Q: A phenylalanine near the target's C-terminus sits amid several of the starting nanobody's aromatic side chains. The target is the CdiI C-terminal domain-containing protein from Actinomycetes: MDLSYWSIEEYERSWRDSLQVIFEGEERDSCLVASITDPEVSNFIFCWPLYRRGGDVIIQNSIIFLDELERGFNPLEPWSSVRPRLTVDEDGNSISEWRTSASAVRVFLGGC

The nanobody starts as: EVQLVESGGGLVQAGGSLRLSCVASGITSGLLFAAWYRQPPGNERDWVATIFGDLPMYADSVKGRFTVSRDNAKNTLYLQMNSLEPEDTATYYCWDLRYQIWGQGTLVTVSS

Computed backbone of the complex, before any changes:
Amino acid sequence: MDLSYWSIEEYERSWRDSLQVIFEGEERDSCLVASITDPEVSNFIFCWPLYRRGGDVIIQNSIIFLDELERGFNPLEPWSSVRPRLTVDEDGNSISEWRTSASAVRVFLGGC
Amino acid sequence: EVQLVESGGGLVQAGGSLRLSCVASGITSGLLFAAWYRQPPGNERDWVATIFGDLPMYADSVKGRFTVSRDNAKNTLYLQMNSLEPEDTATYYCWDLRYQIWGQGTLVTVSS
């Protein structure tokens, strides 16, 4: 986690907002920004995409490439930059992911 | 089979320190999304701290006194508790988001 651009408070607020998105419906995509640096010095953001599918939440590890975004990155709504879930990359390799439940995510966030 | 085992609890005087450990067994990928909860006698479980990858977050009542950390080589989550107060008396539990499991808890008693 890089603190040269965002403070701990900014990461925490971003996570709270991103997680509220997955509780707004049973078919929602969001992401947690894991590390962000100044867009003037870096072309990418590390994140954990969250894909809610009914009672399930699927979690991946990913990179957002800023030059691939049509409208640029919105730090207030990072979920707008998350790509649709894929299980296989362009080289045919499986994309690492794991599954949990929406109720488990709520427990994990009980005081955050 | 995944199991979490907390240890390091005991009796300590107010102002003292303890270090709690949560050892995970049967896992292949460290404790990336984990939390500490505590249950005071006769009360509900309260959130203490969470770790998301490298981002620690704390309840207001423990900020500046408690530190969460992780040792991936040992599959162990730590809670360093300093400047303990009688109000910190509780059974402390660790919880893992990926496996959706609780440990059995370790009792901390802080005497005045």

How should I read the answers?

A: Structures and outcomes alike are unverified model predictions, not measurements. Numbering is sequential along each chain, not an antibody scheme. Changed residues are the binder's, and their partners are the target's. Each variant is built on and compared with the incumbent, the best design so far.

Q: CDR1's Ala34 grazes target Phe108, while CDR3's Gln100 hydrogen-bonds to Thr100 and Ser101 and touches Ala104. How does Ala34Tyr/Gln100Phe alter recognition?

A: Predicted recognition worsens greatly, and no reliable pose emerges. Phenylalanine cannot make those side-chain hydrogen bonds, though tyrosine's bulk may also matter.

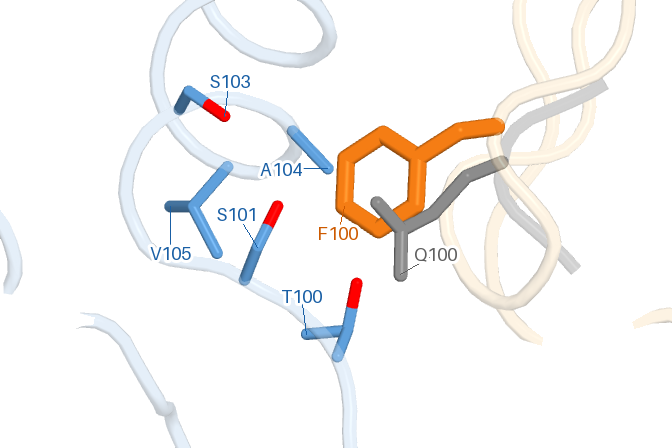
Gln100Phe overlaid on the starting pose near Thr100 and Ser101, with the old side chain gray, the new orange and target residues blue. Dashes in these pictures mark polar contacts in a single prediction; the text follows the consensus of the predictions, so the two can differ.

Q: CDR2's Phe52 contacts target Trp15, Leu32 and Phe108. Should I expect Phe52Leu/Gln100Glu to leave binding intact?

A: Expect a large improvement, making this the incumbent. Leu52 keeps Trp15 and Phe108. Glu100 retains glutamine's contacts and adds a hydrogen bond to Ser101's backbone. A carboxylate plausibly suits these hydroxyl and backbone donors, but either change could be responsible.

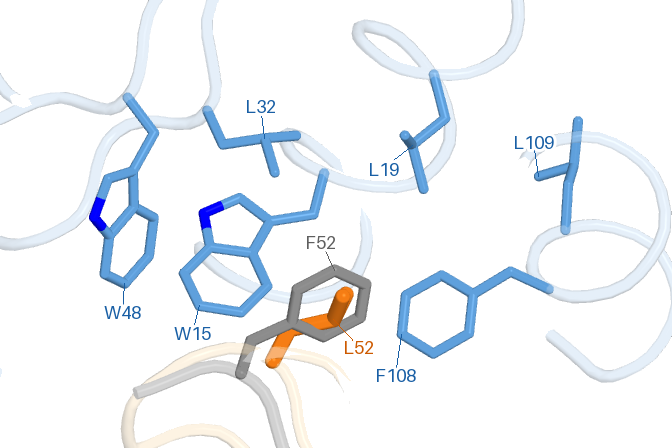
Phe52Leu beside target Trp15, Leu32 and Phe108.

Q: In CDR2, Asp54 hydrogen-bonds to target Met1's backbone, and Met57 lies against Glu12 and Arg16. Would Asp54Gly/Met57Ile improve the binder?

A: No, expect a steep decline. Gly54 has no lasting contact, and Ile57 trades Arg16 for Trp15. A looser loop or isoleucine's branching may be to blame.

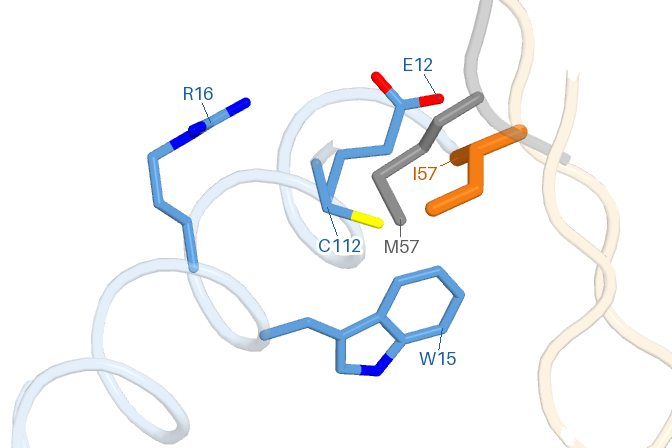
Met57Ile near target Glu12, Trp15 and Arg16.

Q: CDR1's Ala35 just brushes target Phe108. How does Ala35Asp/Met57Ile change affinity?

A: It lowers predicted affinity. The binder docks differently, with Ile57 against Trp48 and Asp35 near Glu12, a like charge. Aspartate may be unwelcome beside the original hydrophobic patch.

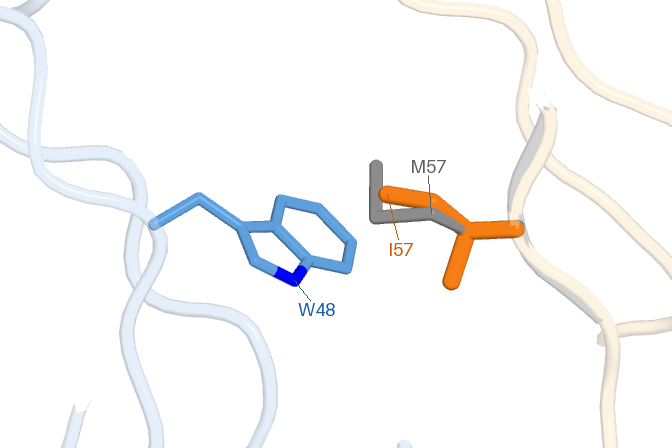
Met57Ile near target Trp48, with the old binder overlaid on the new pose.

Q: CDR2's Leu55 touches target Met1, Tyr11, Glu12 and Trp15. Does Ala35Asp/Leu55Val favour binding?

A: The model disfavours it. Val55 keeps only Met1 and Trp15, Asp35 presses against Phe108, and binder Leu97 loses Trp98. Placing a charge against an aromatic ring may be costly.

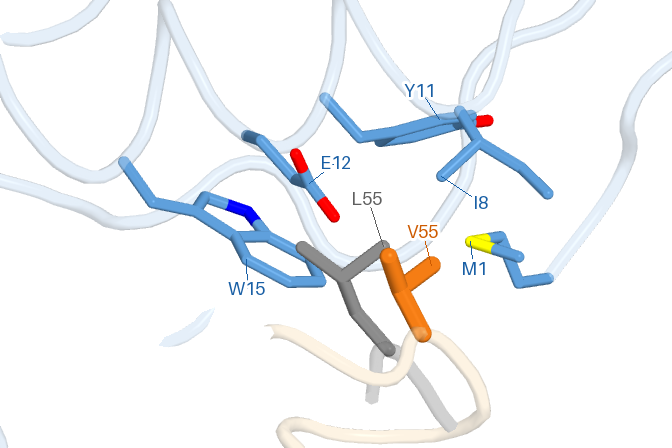
Leu55Val near target Met1, Tyr11, Glu12 and Trp15.

Q: CDR3's Arg98 rests on target Trp98. Would I regret ordering Ala35Asp/Arg98Ile?

A: Probably; predicted binding is much worse, without a dependable pose. Aspartate is again suspect, and isoleucine cannot offer the cation–aromatic attraction that arginine might.

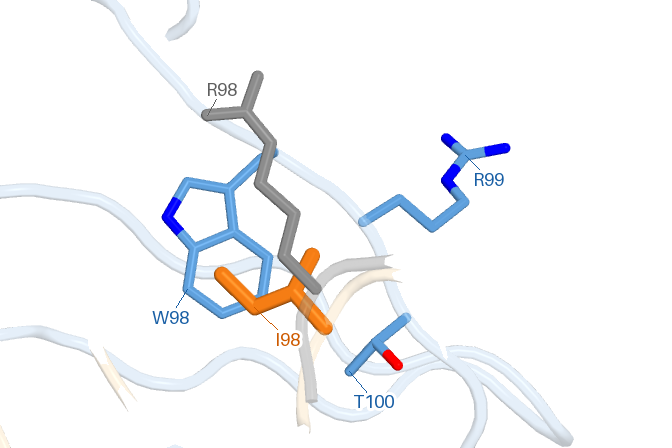
Arg98Ile overlaid on the incumbent's pose near target Trp98.

Q: CDR3's Tyr99 has no lasting target contact. How does Leu55Val/Tyr99Asn alter recognition?

A: Predicted recognition improves, and this becomes the incumbent. Val55 again touches Met1 and Trp15, while Asn99 stays unengaged, so contacts don't explain the gain. Valine is evidently tolerated, which points to Asp35 in their earlier pairing.

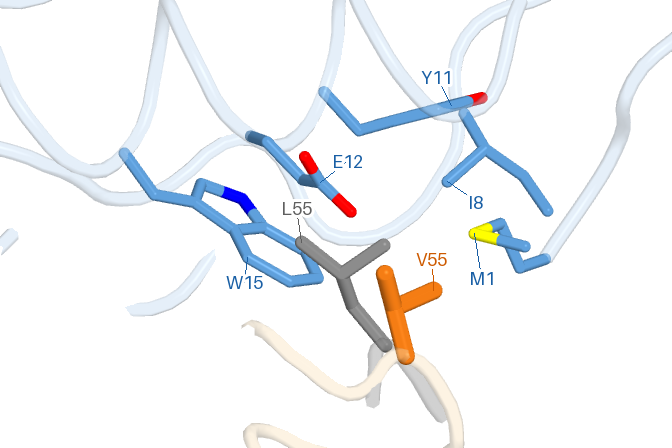
Leu55Val beside target Met1, Ile8 and Trp15.

Q: CDR3's Leu97 nestles among target Trp98, Thr100, Ala104, Val105 and Phe108, its backbone hydrogen-bonding to Thr100. Glu100 bonds to Thr100 and Ser101. Should Leu97Tyr/Glu100Gln leave binding intact?

A: No, it is predicted to be far worse, with no convincing pose. Glutamine allowed docking in the starting design, so tyrosine fitting the pocket poorly seems the likelier cause.

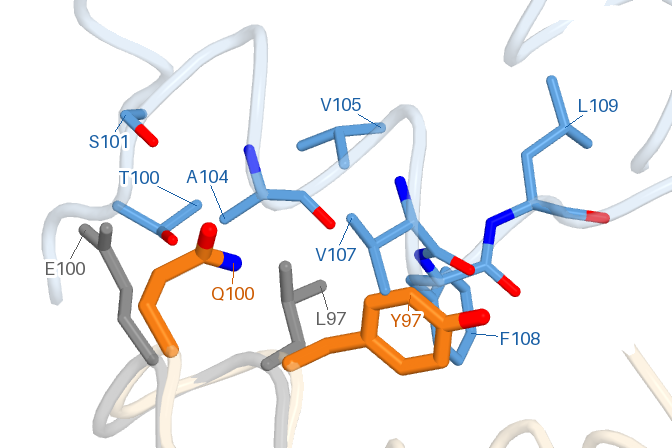
Leu97Tyr/Glu100Gln overlaid on the incumbent's pose near target Thr100, Ser101 and Phe108.

Q: CDR2's Thr50 touches target Phe108 and hydrogen-bonds to its backbone. CDR3's Trp95 covers Ala104, Val107 and Phe108. Would Thr50Phe/Trp95Phe improve the binder?

A: No, expect a decline. Phe50 adds Leu109 and Cys112 but loses the hydrogen bond, and Phe95 no longer reaches Phe108. The extra packing apparently doesn't repay those losses.

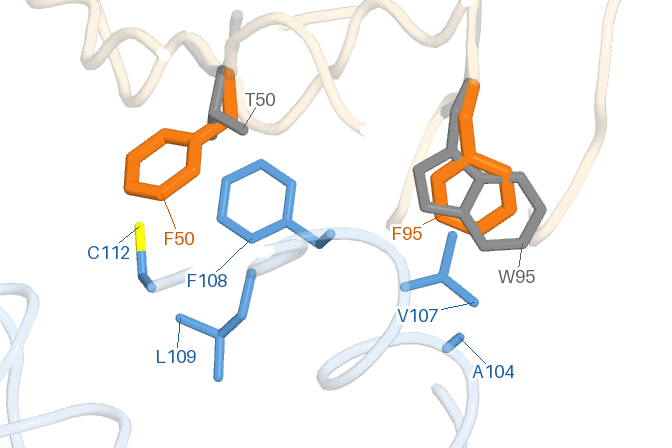
Thr50Phe/Trp95Phe around target Val107, Phe108 and Cys112.

Q: Binder Leu32, in CDR1, touches target Trp48, and Leu97 occupies its pocket. How does Leu32Pro/Leu97Val change affinity?

A: Predicted affinity drops sharply, and the pose is uncertain. Proline could distort CDR1, and valine may be too short to fill the pocket.

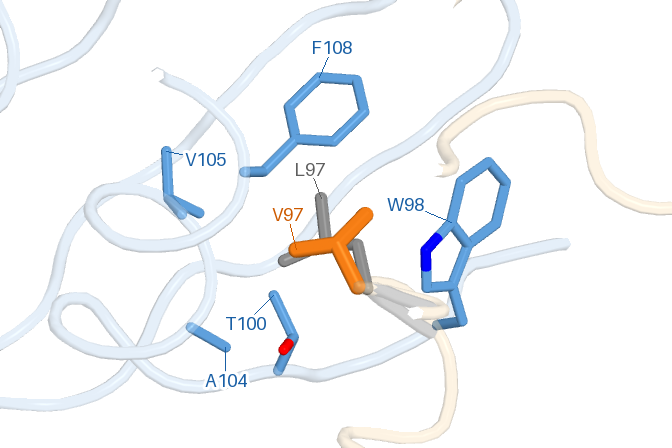
Leu97Val among target Trp98, Val105 and Phe108.

Q: Val55 contacts target Met1 and Trp15, and Arg98 contacts Trp98. Does Val55Gly/Arg98Gly favour binding?

A: The model strongly disfavours it and finds no settled pose. Glycines remove the side chains that meet these tryptophans and may loosen both loops.

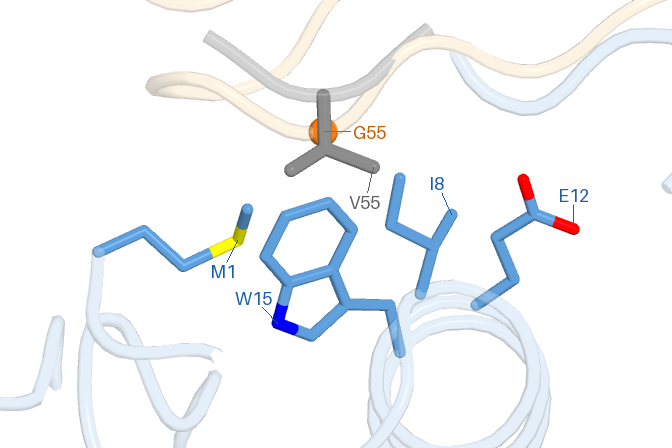
Val55Gly overlaid on the incumbent's pose near target Met1 and Trp15.

Q: Ala35 skims target Phe108, and Glu100 bonds to Thr100 and Ser101. Would I regret ordering Ala35Met/Glu100Met?

A: Probably; predicted binding is far worse, with no trustworthy pose. Methionine forfeits glutamate's hydrogen bonds and may also crowd position 35.

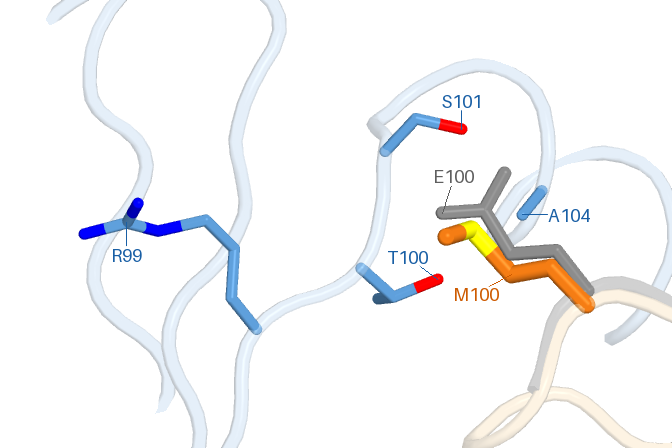
Glu100Met overlaid on the incumbent's pose near target Thr100 and Ser101.

Q: Leu97 and Arg98 both touch target Trp98. How does Leu97Trp/Arg98Ile alter recognition?

A: Predicted recognition worsens greatly. Trp97 gains Ile59 and a hydrogen bond to Ala104's backbone but loses Trp98, which Ile98 still touches. Elsewhere, binder Phe33 loses Trp98, Trp95 loses Phe108, and Thr50 loses its hydrogen bond. The larger ring may push its neighbours out of place.

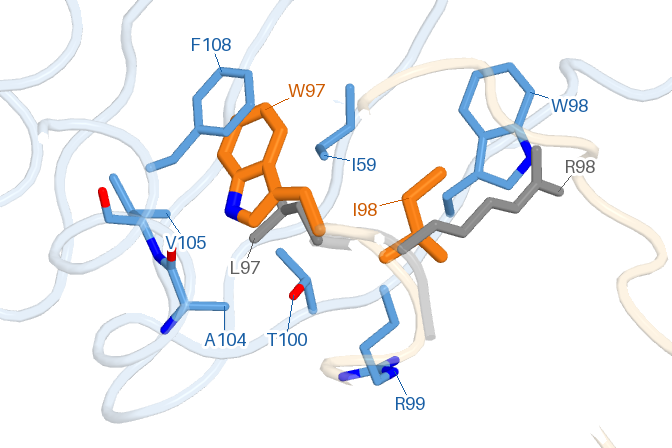
Leu97Trp/Arg98Ile near target Ile59, Trp98 and Phe108.

Q: CDR1's Phe33 spans target Trp48, Trp98 and Phe108, while Val55 meets Met1 and Trp15. Should Phe33Val/Val55Trp leave binding intact?

A: No, expect it to be much worse, without a credible pose. Valine probably cannot bridge that aromatic cluster, and tryptophan may crowd the helix carrying Trp15.

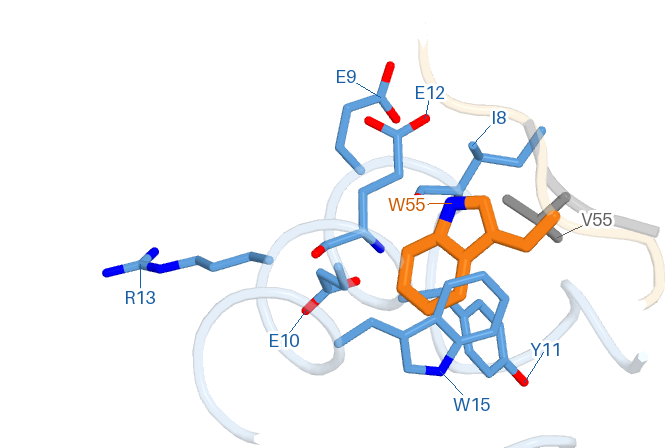
Val55Trp overlaid on the incumbent's pose near target Tyr11, Glu12 and Trp15.

Q: Binder Ala34 grazes target Phe108, and CDR2's Gly53 grazes Trp48. Would Ala34Met/Gly53Asn improve the binder?

A: Yes, improvement is expected, and this becomes the incumbent. Met34 still hardly touches Phe108, but Asn53 settles against Trp15 and Trp48. Filling that space may explain the gain, though neither change appears alone.

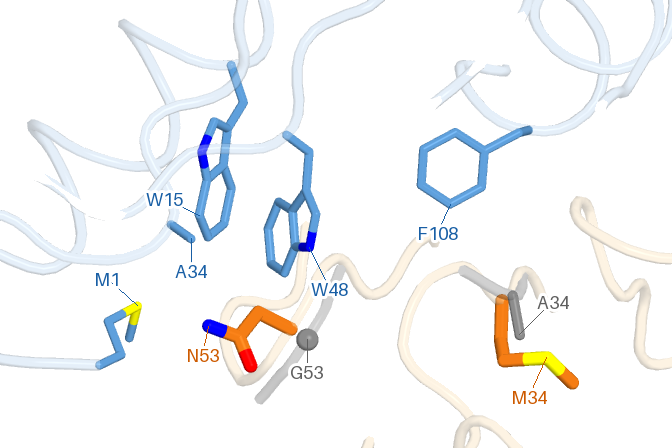
Ala34Met/Gly53Asn near target Trp15, Trp48 and Phe108.

Q: Phe33 and Leu97 share target Trp98 and Phe108. How does Phe33Ile/Leu97Glu change affinity?

A: It greatly lowers predicted affinity, leaving no reliable pose. Glutamate would bring a charge into a largely hydrophobic pocket, and isoleucine lacks phenylalanine's broad face.

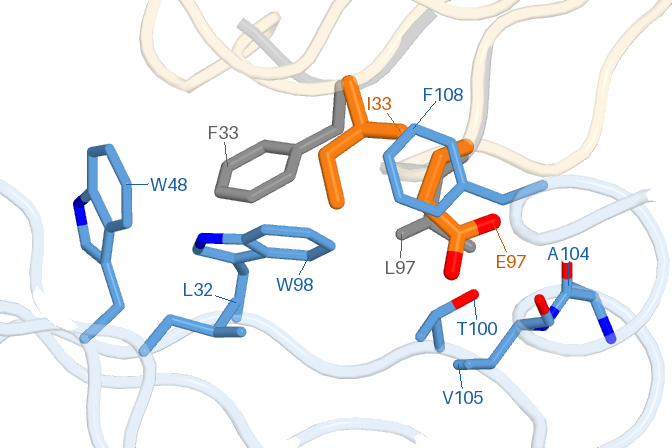
Phe33Ile/Leu97Glu overlaid on the incumbent's pose near target Trp48, Trp98 and Phe108.

Q: Binder Leu32 now only brushes target Trp48, which Phe33 also contacts. Does Leu32Phe/Phe33Leu favour binding?

A: The model strongly disfavours it. Phe32 finds no steady partner, and Leu33 keeps Trp98 and Phe108 but loses Trp48. Binder Leu31 picks up Trp48, while Leu97's backbone hydrogen bond disappears. A ring next door apparently cannot replace the one at 33.

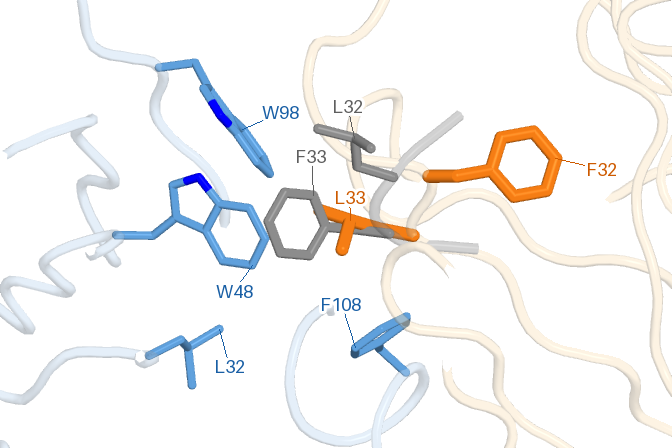
Leu32Phe/Phe33Leu near target Trp48, Trp98 and Phe108.

Q: In CDR2, Asp54 now only skims target Met1, and Pro56 skims Glu12. Would I regret ordering Asp54Met/Pro56Asn?

A: Not really; predicted binding is about the same, so the incumbent stays. Met54 leans on Met1, Asn56 has no steady contact, and Glu100 loses its bond to Thr100. These peripheral positions may matter little, or the effects may cancel.

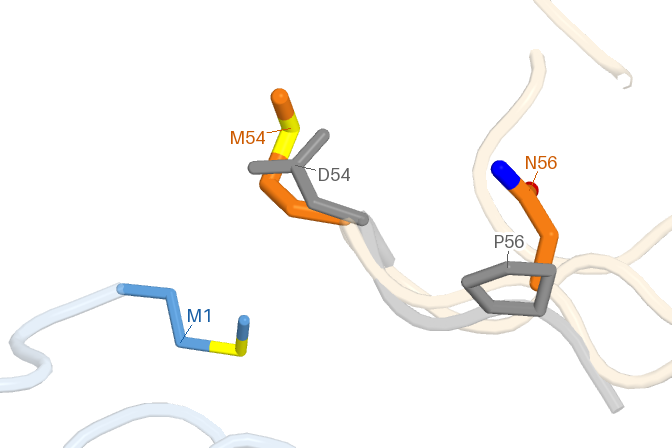
Asp54Met/Pro56Asn near target Met1.

Q: Which design is best overall?

A: The one carrying Ala34Met/Phe52Leu/Gly53Asn/Leu55Val/Tyr99Asn/Gln100Glu. It has a confidently modelled interface and is predicted to bind far better than the start: EVQLVESGGGLVQAGGSLRLSCVASGITSGLLFMAWYRQPPGNERDWVATILNDVPMYADSVKGRFTVSRDNAKNTLYLQMNSLEPEDTATYYCWDLRNEIWGQGTLVTVSS

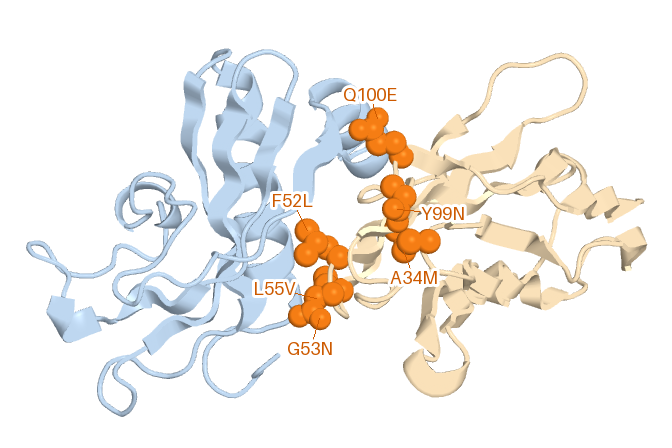
The final complex, with the target pale blue, the binder pale orange and side chains differing from the start as orange spheres.

Q: What does this target want from a binder?

A: The predictions favour a close hydrophobic fit around target Phe108. Binder Phe33 bridges it to Trp48 and Trp98, leucine at 97 fills the neighbouring pocket, and Trp95 covers Ala104, Val107 and Phe108. Arg98 rests on Trp98, while the modestly sized Leu52, Asn53 and Val55 surround Trp15.

At the edges, they favour hydrogen-bonding side chains: Glu100 for target Thr100 and Ser101, Thr50 for Phe108's backbone, and framework Tyr37 for Val107's backbone.

Since changes came in pairs, individual blame is inferred. Still, the predictions argue against charge or bulk at binder position 35, aliphatic replacements at 33, larger, smaller or charged residues at 97, nonpolar ones at 100, and trading Arg98 for isoleucine or glycine.